# Side-chain preferences of a nanobody against a putative bacterial thioesterase

A tryptophan on a β-strand is the most distinctive residue of this site on a putative bacterial thioesterase. Around it lie a methionine, a phenylalanine and several charged side chains. All structures and effects described here are computed, and none has been confirmed by experiment.

Target sequence: MENAAYTGQIKVRFADTDANGHTYFGSYLVLADEVVSEYLAQVGWDGGTDGDFLTFTVNANIDFVGECMAWDILEVACSFTKLGNSSCALAFEMLNTSTNEIATRGSFTYVFVDKETRKSRPIPQQIKDAIVAAQPELAA

Starting nanobody (VHH): QLQLVESGGGLVQAGGSMRLSCAASGSVSDAAMGWHRQAPGKQRELVAAILGDETEYDDSVKGRFTISRDNTKNTVYLQMNSLKVEDTAVYYCARFVRGPKIKTYWGQGTQVTVSS

Backbone model:
């Protein structure tokens, strides 16, 4: 993913792998989510005690391209691809820096929900503004 | 073709110690190496692994088992202390090799029996 809005690294642990040394496919989503969460925090999306919203991941897609071993260092690049009223989508790509091959590609879709009513709500404006500041192309 | 040969297993009393050895036919200095075990009726599970300075242990053996290697002898060790009856298993040395798919090479295994 060229020109990613955020890039972070994460190491595969043996707990993420099976007996044959293959990274469990479900572990890739967890690894991606951990790095994506760094970007979410950077744009003010950490759900602190002052927040009046919850977020749900309503869809996740992942394509498995290459295998990862324990202690491989993955570079996770991510960018928002859609910024709606109450929902947004984020794409990610994992490069295995130990092999210089792509490990996975995927996306997450999030919905913002009012903490009390549990109904959808607009994305908080400060979060939208921070995302647009990081990714001006989303301002269209 | 012989790639990994385990030794050092046997019978030991609970609370005792034992050191397993895995002689490799090639260098272990840059290899991801592991010890696995398989108890009767159970699946083979990772016990300990080593690559470079990185080590990792199953929670059930942390503080009791130590993986190490001697690059001059192409040998990987598992020092097992404070042994328990539940540590009874066949212990396998493993080498994880990168390729188009990750490939695992196993030794033949060595029996460890811990008596109460």
């Amino acid at each position: 993913m060229e020109n990613a809005a955020y890039t972070g690294q994460i190491k595969v642990r043996f707990a993420d792998t099976d007996a044959n040394g293959h990274t469990y496919f479900g572990s890739y989503l967890v690894l991606a989510d951990e790095v994506v969460s760094e970007y979410l925090a950077q744009v003010g999306w950490d759900g602190g005690t002052d927040g009046d919203f919850l977020t749900f991941t309503v869809n996740a897609n992942i394509d498995f391209v290459g295998e990862c071993m324990a202690w491989d260092i993955l570079e996770v690049a991510c960018s928002f691809t859609k910024l709606g009223n109450s929902s947004c989508a984020l794409a990610f790509e994992m490069l295995n820096t130990s092999t210089n091959e792509i490990a996975t590609r995927g996306s997450f879709t999030y919905v913002f929900v009012d903490k009390e009513t549990r109904k959808s709500r607009p994305i908080p404006q400060q979060i939208k503004d921070a995302i647009v500041a990081a990714q001006p192309e989303l301002a269209a | 073709q012989l790639q990994l040969v385990e030794s050092g297993g046997g019978l030991v009393q609970a609370g005792g110690s034992m050191r397993l050895s895995c002689a490799a036919s090639g260098s272990v200095s840059d290899a991801a190496m592991g010890w696995h075990r398989q108890a009767p009726g159970k699946q083979r599970e990772l016990v300990a692994a080593i690559l470079g300075d990185e080590t990792e242990y199953d929670d059930s053996v942390k503080g009791r088992f130590t993986i190490s290697r001697d690059n001059t002898k192409n040998t990987v060790y598992l020092q097992m202390n404070s042994l328990k009856v539940e540590d009874t298993a066949v212990y396998y040395c493993a080498r994880f090799v990168r390729g188009p798919k990750i490939k695992t090479y196993w030794g033949q295994g060595t029996q460890v029996t811990v008596s109460s």

Numbering is sequential along each chain and follows no antibody scheme. Initially, the binder's CDR2 and neighboring framework cover target Trp71 and Phe14, while CDR3 reaches the target loops bearing Asn20 and Met69. Each design is made from the running best, which changes only where stated.

## The surface around Trp71 and Met69

Applied to the starting design, Ala32→Leu + Leu51→Arg favors predicted binding. In CDR1, Ala32 only grazes target Met69, whereas leucine rests against Met69 and Trp71. In CDR2, Arg51 preserves the old leucine's contact with Trp71 and adds a salt bridge to target Asp72 and a hydrogen bond to the Ala70 backbone. Better filling and charge pairing plausibly outweigh contacts lost by binder His36 and Glu56, although the mutations' contributions cannot be separated here. Both are carried forward.

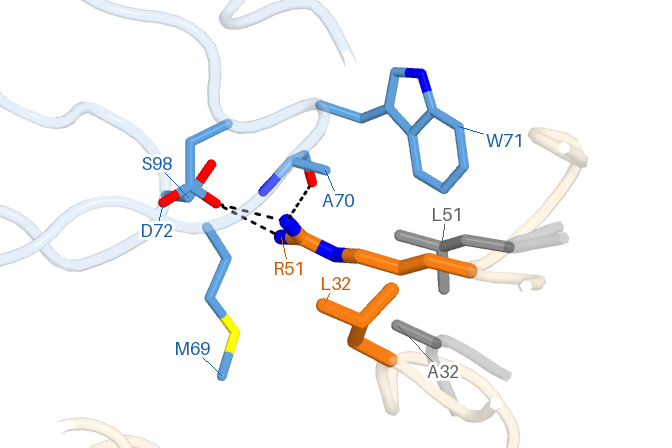
Ala32→Leu + Leu51→Arg, with old side chains gray, new ones orange, and target Met69, Ala70, Trp71 and Asp72 blue. Each close-up shows one of several predicted models, with close polar atoms joined by dashes; the text follows the consensus of the predictions, so the two can differ.

In the Ile102→Phe variant, the binder's modelled hold on the target is essentially unchanged. This CDR3 residue still lies against target His22, Glu67 and Met69. The ring also reaches Gly21, but the backbone hydrogen bond to Glu67 disappears, so gain and loss may cancel.

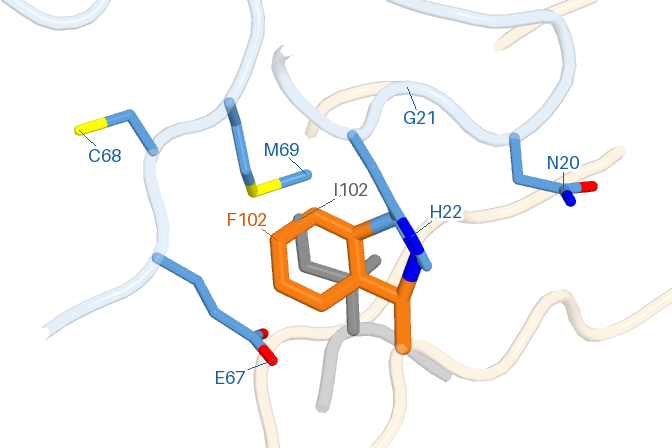
Ile102→Phe beside target Gly21, His22, Glu67 and Met69.

Here Ala49→Val + Glu54→Asp, both in CDR2, keeps predicted binding steady. Valine retains contact with target Phe14 and extends to Trp71. Aspartate, like the longer glutamate, pairs with target Lys11 and touches Trp71, so the local chemistry is largely conserved.

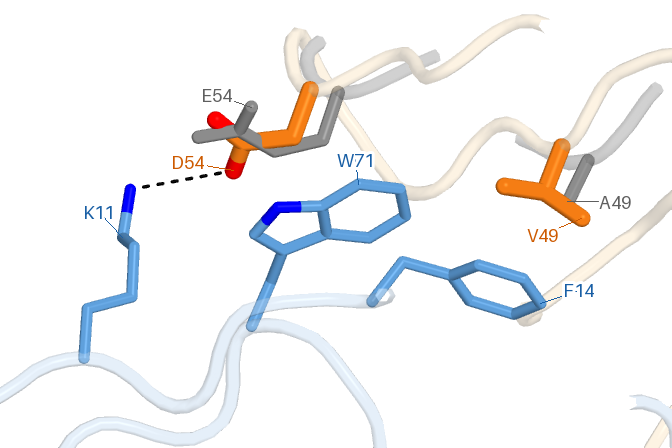
Ala49→Val + Glu54→Asp with target Lys11, Phe14 and Trp71.

The binder is changed by Arg51→Phe, and a large impairment of binding is predicted. No reliable bound arrangement emerges, so the new contacts are unknown. A phenyl ring could in principle stack on target Trp71, but it cannot reproduce arginine's polar bonds to Asp72 and the Ala70 backbone.

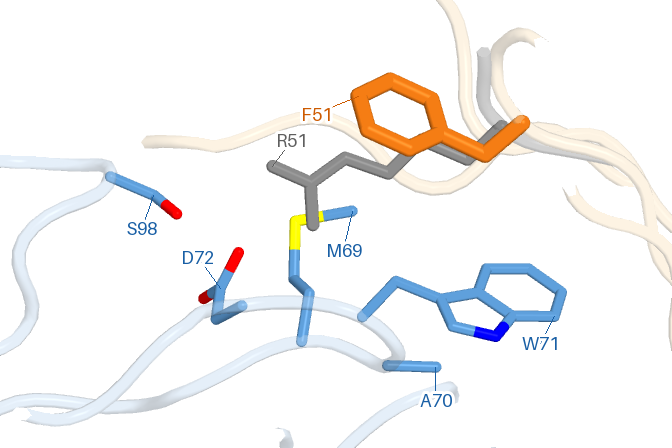
Arg51→Phe near target Ala70, Trp71 and Asp72.

## CDR3 and CDR1 against the target loops

Applied to the running best, Pro100→Ala is predicted to be binding-neutral. Either residue merely brushes target Glu67, suggesting that this point of CDR3 contributes little directly and does not need proline's rigidity.

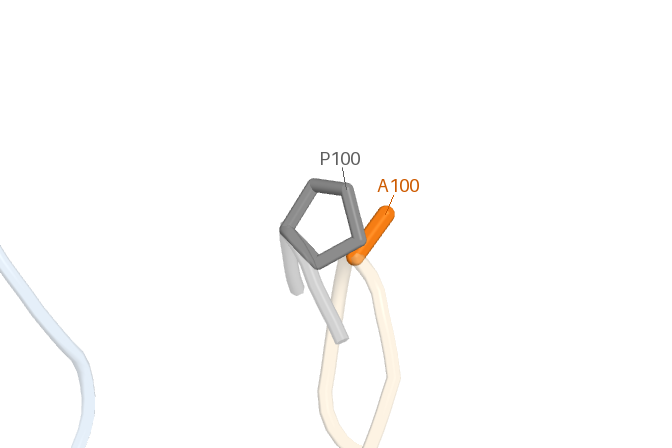
Pro100→Ala, with no target residue near enough to be drawn.

In the Phe96→Leu variant, the computed hold on the target is much stronger. Phe96 in CDR3 sits against target Asn20 and Gly21, and leucine keeps these contacts while adding Met69. Elsewhere, binder Leu32 gains target Ala70, binder Ile102 gains target Cys68, and binder Thr104 forms a hydrogen bond to Asn20. The smaller, nonplanar side chain may let the surrounding residues settle closer to the target. This design becomes the running best.

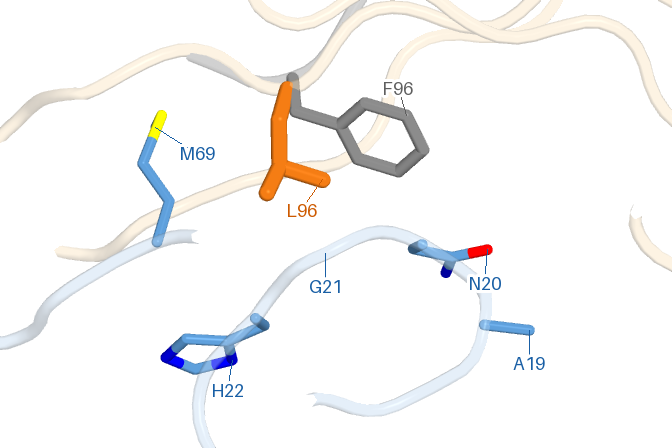
Phe96→Leu among target Asn20, Gly21, His22 and Met69.

Here Leu32→Tyr + Thr104→Ile lowers predicted binding. Tyrosine stays on target Met69 and Trp71 but loses Ala70. In CDR3, isoleucine lacks threonine's hydroxyl and gives up both hydrogen bonding and packing with target Asn20. Binder Leu96 also leaves Asn20, and a new backbone hydrogen bond from binder Ile102 to target His22 apparently fails to compensate. This design alone does not show which mutation is responsible.

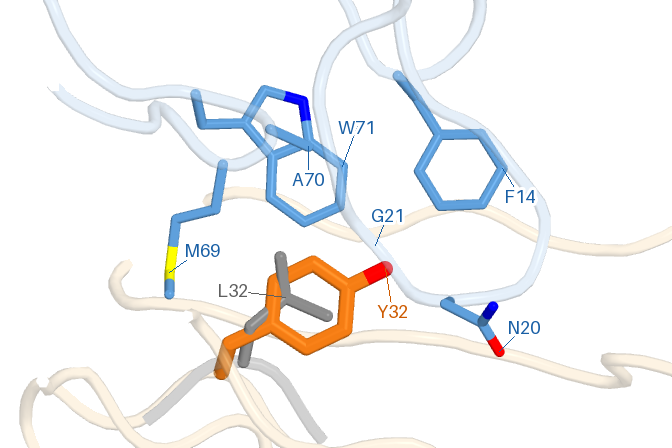
Leu32→Tyr with target Asn20, Met69, Ala70 and Trp71.

The binder is changed by Lys101→Arg, with no net effect expected on binding. The CDR3 lysine hardly reaches target Glu67, whereas arginine forms a salt bridge with it. An ion pair at the edge of an interface may barely repay the cost of displacing water and ordering a long side chain.

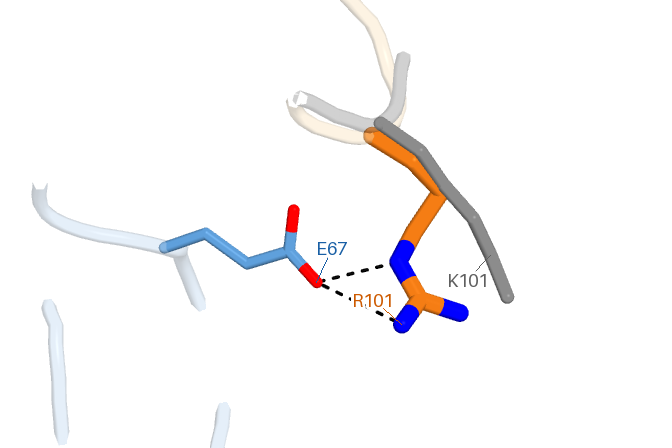
Lys101→Arg beside target Glu67.

Applied to the running best, Leu32→Tyr alone strongly disfavors modelled binding. Contact with target Ala70 is again lost, and target Asn20 loses its packing with binder Leu96 and its hydrogen bond with binder Thr104. The bulky ring may therefore displace neighboring CDR3. Tyrosine is sufficient to account for the earlier double mutant's decline, although the contacts do not establish why that decline is milder.

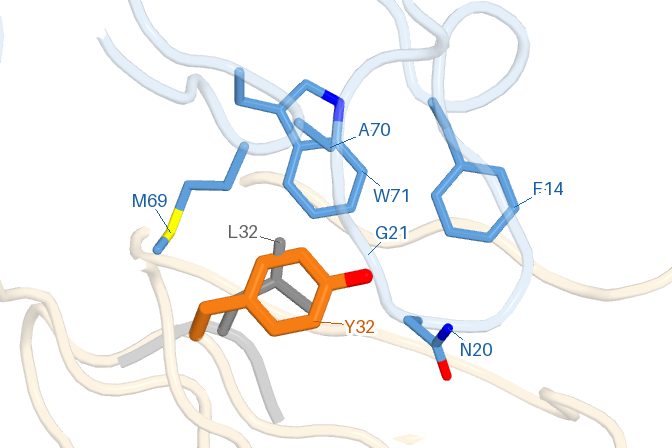
Leu32→Tyr among target Asn20, Gly21, Met69, Ala70 and Trp71.

In the Arg98→Lys variant, the predicted hold is much weaker. Like the CDR3 arginine, lysine lies against target Met69 and Thr99 and pairs with Asp72, so its own contacts do not explain the result. Binder Thr104 does lose its hydrogen bond to target Asn20, hinting that arginine's reach or flat guanidinium group helps position the loop.

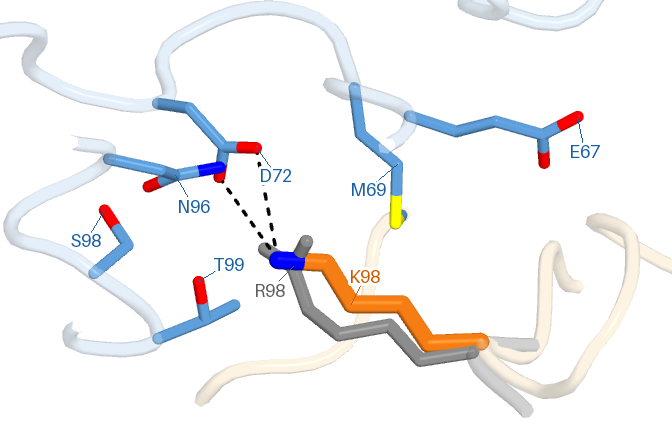
Arg98→Lys with target Met69, Asp72 and Thr99.

## CDR2 along Trp71 and Phe14

Here Thr55→Val keeps computed binding steady. The side chains are similar in shape and only skim target Trp71, so the hydroxyl appears dispensable.

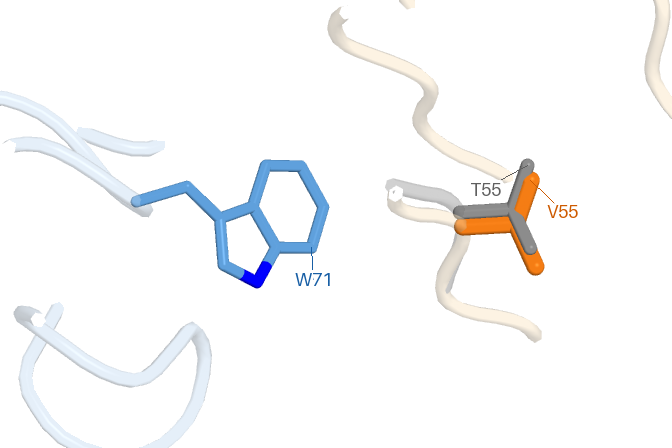
Thr55→Val near target Trp71.

The binder is changed by Ile50→Trp, and what follows in the prediction is severe impairment. Ile50 makes only marginal contact with target Trp71, and the variant cannot be placed on the target with confidence. Lost contacts offer little explanation, but the large indole may distort CDR2 and its binding residues.

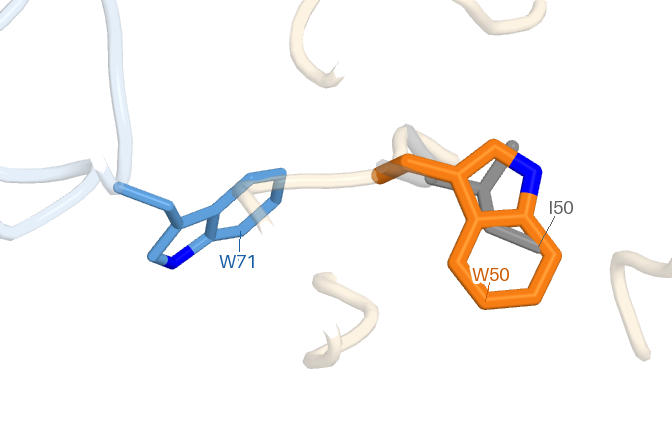
Ile50→Trp near target Trp71, with the variant superimposed on the earlier design's pose.

Applied to the running best, Ala49→Val + Arg51→Ser strongly disfavors predicted binding. Valine maintains contact with target Phe14. Serine still touches target Trp71 but loses Met69, the Ala70 hydrogen bond and the Asp72 salt bridge. CDR3 also loses its contact with target Cys68 and its hydrogen bond to Asn20. Serine is the likelier cause, since Val49 is tolerated in the earlier pair, but neither is tested alone.

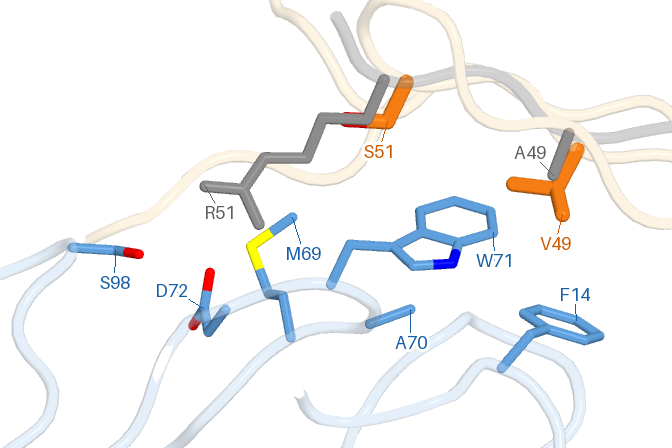
Ala49→Val + Arg51→Ser with target Phe14, Met69, Ala70, Trp71 and Asp72.

In the Arg51→Ile variant, the hold on the target is expected to be much weaker. The model gives no dependable complex to inspect. As with phenylalanine and serine, the replacement has neither a positive charge for target Asp72 nor a long hydrogen-bond donor for the Ala70 backbone, which may explain their shared outcome.

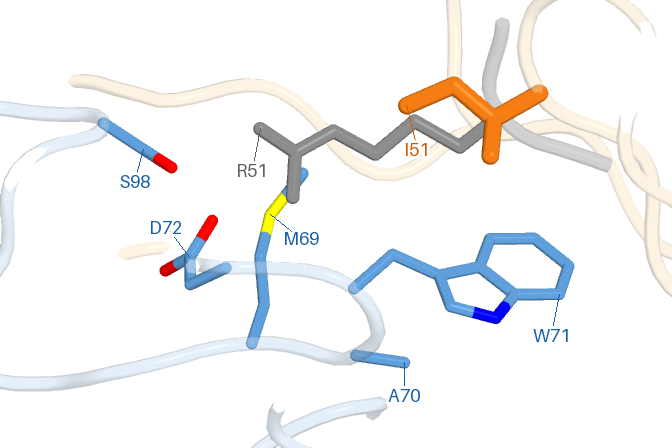
Arg51→Ile near target Met69, Ala70, Trp71 and Asp72.

Here Ala49→Leu + Glu54→Leu sharply lowers predicted binding. The binder's placement becomes uncertain, so any explanation is tentative. Leu49 may crowd target Phe14 where alanine fits, while Leu54 removes the charge that pairs with target Lys11. Either or both could be responsible.

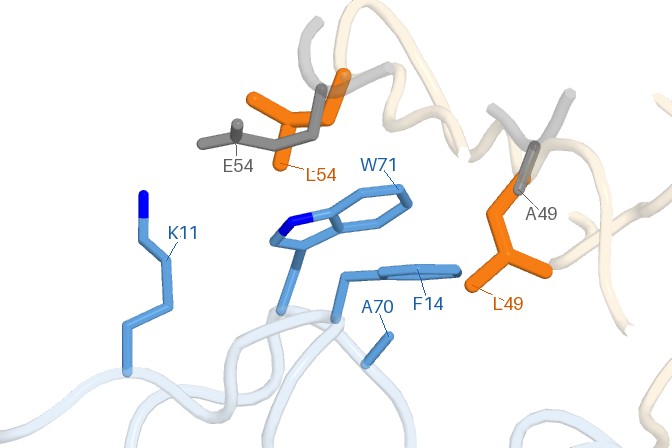
Ala49→Leu + Glu54→Leu with target Lys11, Phe14 and Trp71.

## CDR3 around Glu67 and Met69

The binder is changed by Ile102→Phe, now in the presence of Leu96, and enhanced binding is predicted. Like isoleucine, the ring contacts target His22, Glu67, Cys68 and Met69, and this time the backbone hydrogen bond to Glu67 survives. Binder Leu32 trades target Trp71 for Gly21, and Leu96 leaves target Asn20. Only Phe96→Leu distinguishes this background from the earlier neutral one, suggesting that the smaller neighbor makes room for the ring. Phe102 is carried forward.

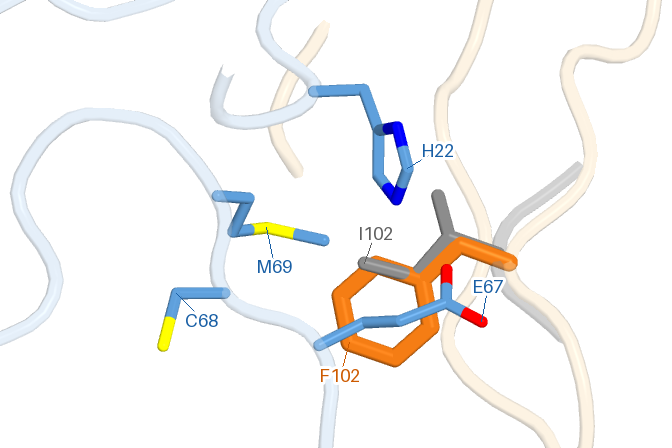
Ile102→Phe against target His22, Glu67, Cys68 and Met69.

Applied to the running best, Arg98→Asn strongly disfavors computed binding. Arginine's salt bridge to target Asp72 vanishes, and the short, neutral asparagine only grazes Glu67, Met69 and Thr99. Binder Thr104 also detaches from target Asn20. Together with the lysine result, this suggests that the position needs arginine's particular shape and that charge alone is insufficient.

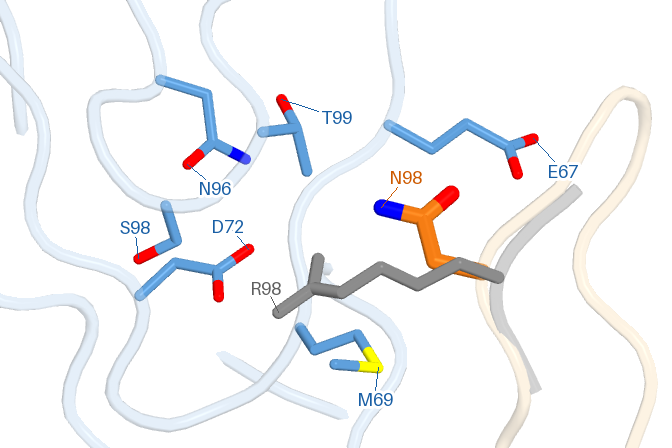
Arg98→Asn with target Glu67, Met69, Asp72 and Thr99.

## The whole interface

The best design overall carries Ala32→Leu + Leu51→Arg + Phe96→Leu + Ile102→Phe and is predicted to bind far better than the starting nanobody.

Final sequence: QLQLVESGGGLVQAGGSMRLSCAASGSVSDALMGWHRQAPGKQRELVAAIRGDETEYDDSVKGRFTISRDNTKNTVYLQMNSLKVEDTAVYYCARLVRGPKFKTYWGQGTQVTVSS

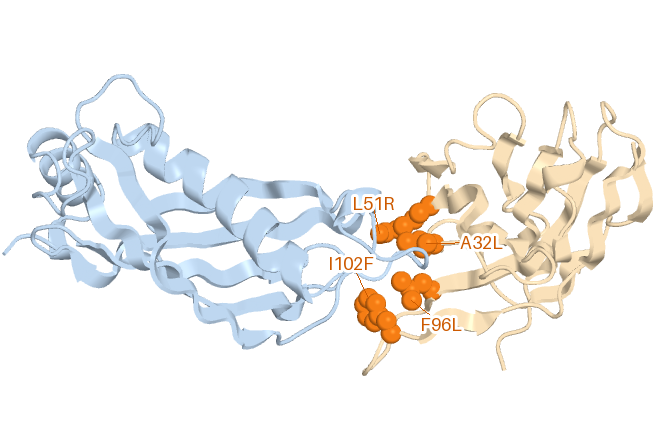
The final complex, with the target pale blue, the binder pale orange and side chains that differ from the start as orange spheres.

The predictions favor a binder that engages target Asp72 with arginines at positions 51 and 98, the former also reaching Trp71 and the Ala70 backbone. Around target Met69 and Gly21, they favor closely fitted hydrophobic side chains: leucine at binder positions 32 and 96, and phenylalanine at 102 once Leu96 is present. The best model also retains a small residue at 49 against target Phe14, an acid at 54 for target Lys11, and threonine at 104 for target Asn20, although these positions are varied only in pairs.

The predictions argue against replacing either arginine, even with lysine at 98, and against tyrosine at 32, tryptophan at 50, or leucines at 49 and 54 together. The modest substitutions at peripheral positions 55, 100 and 101 are tolerated but bring no predicted gain.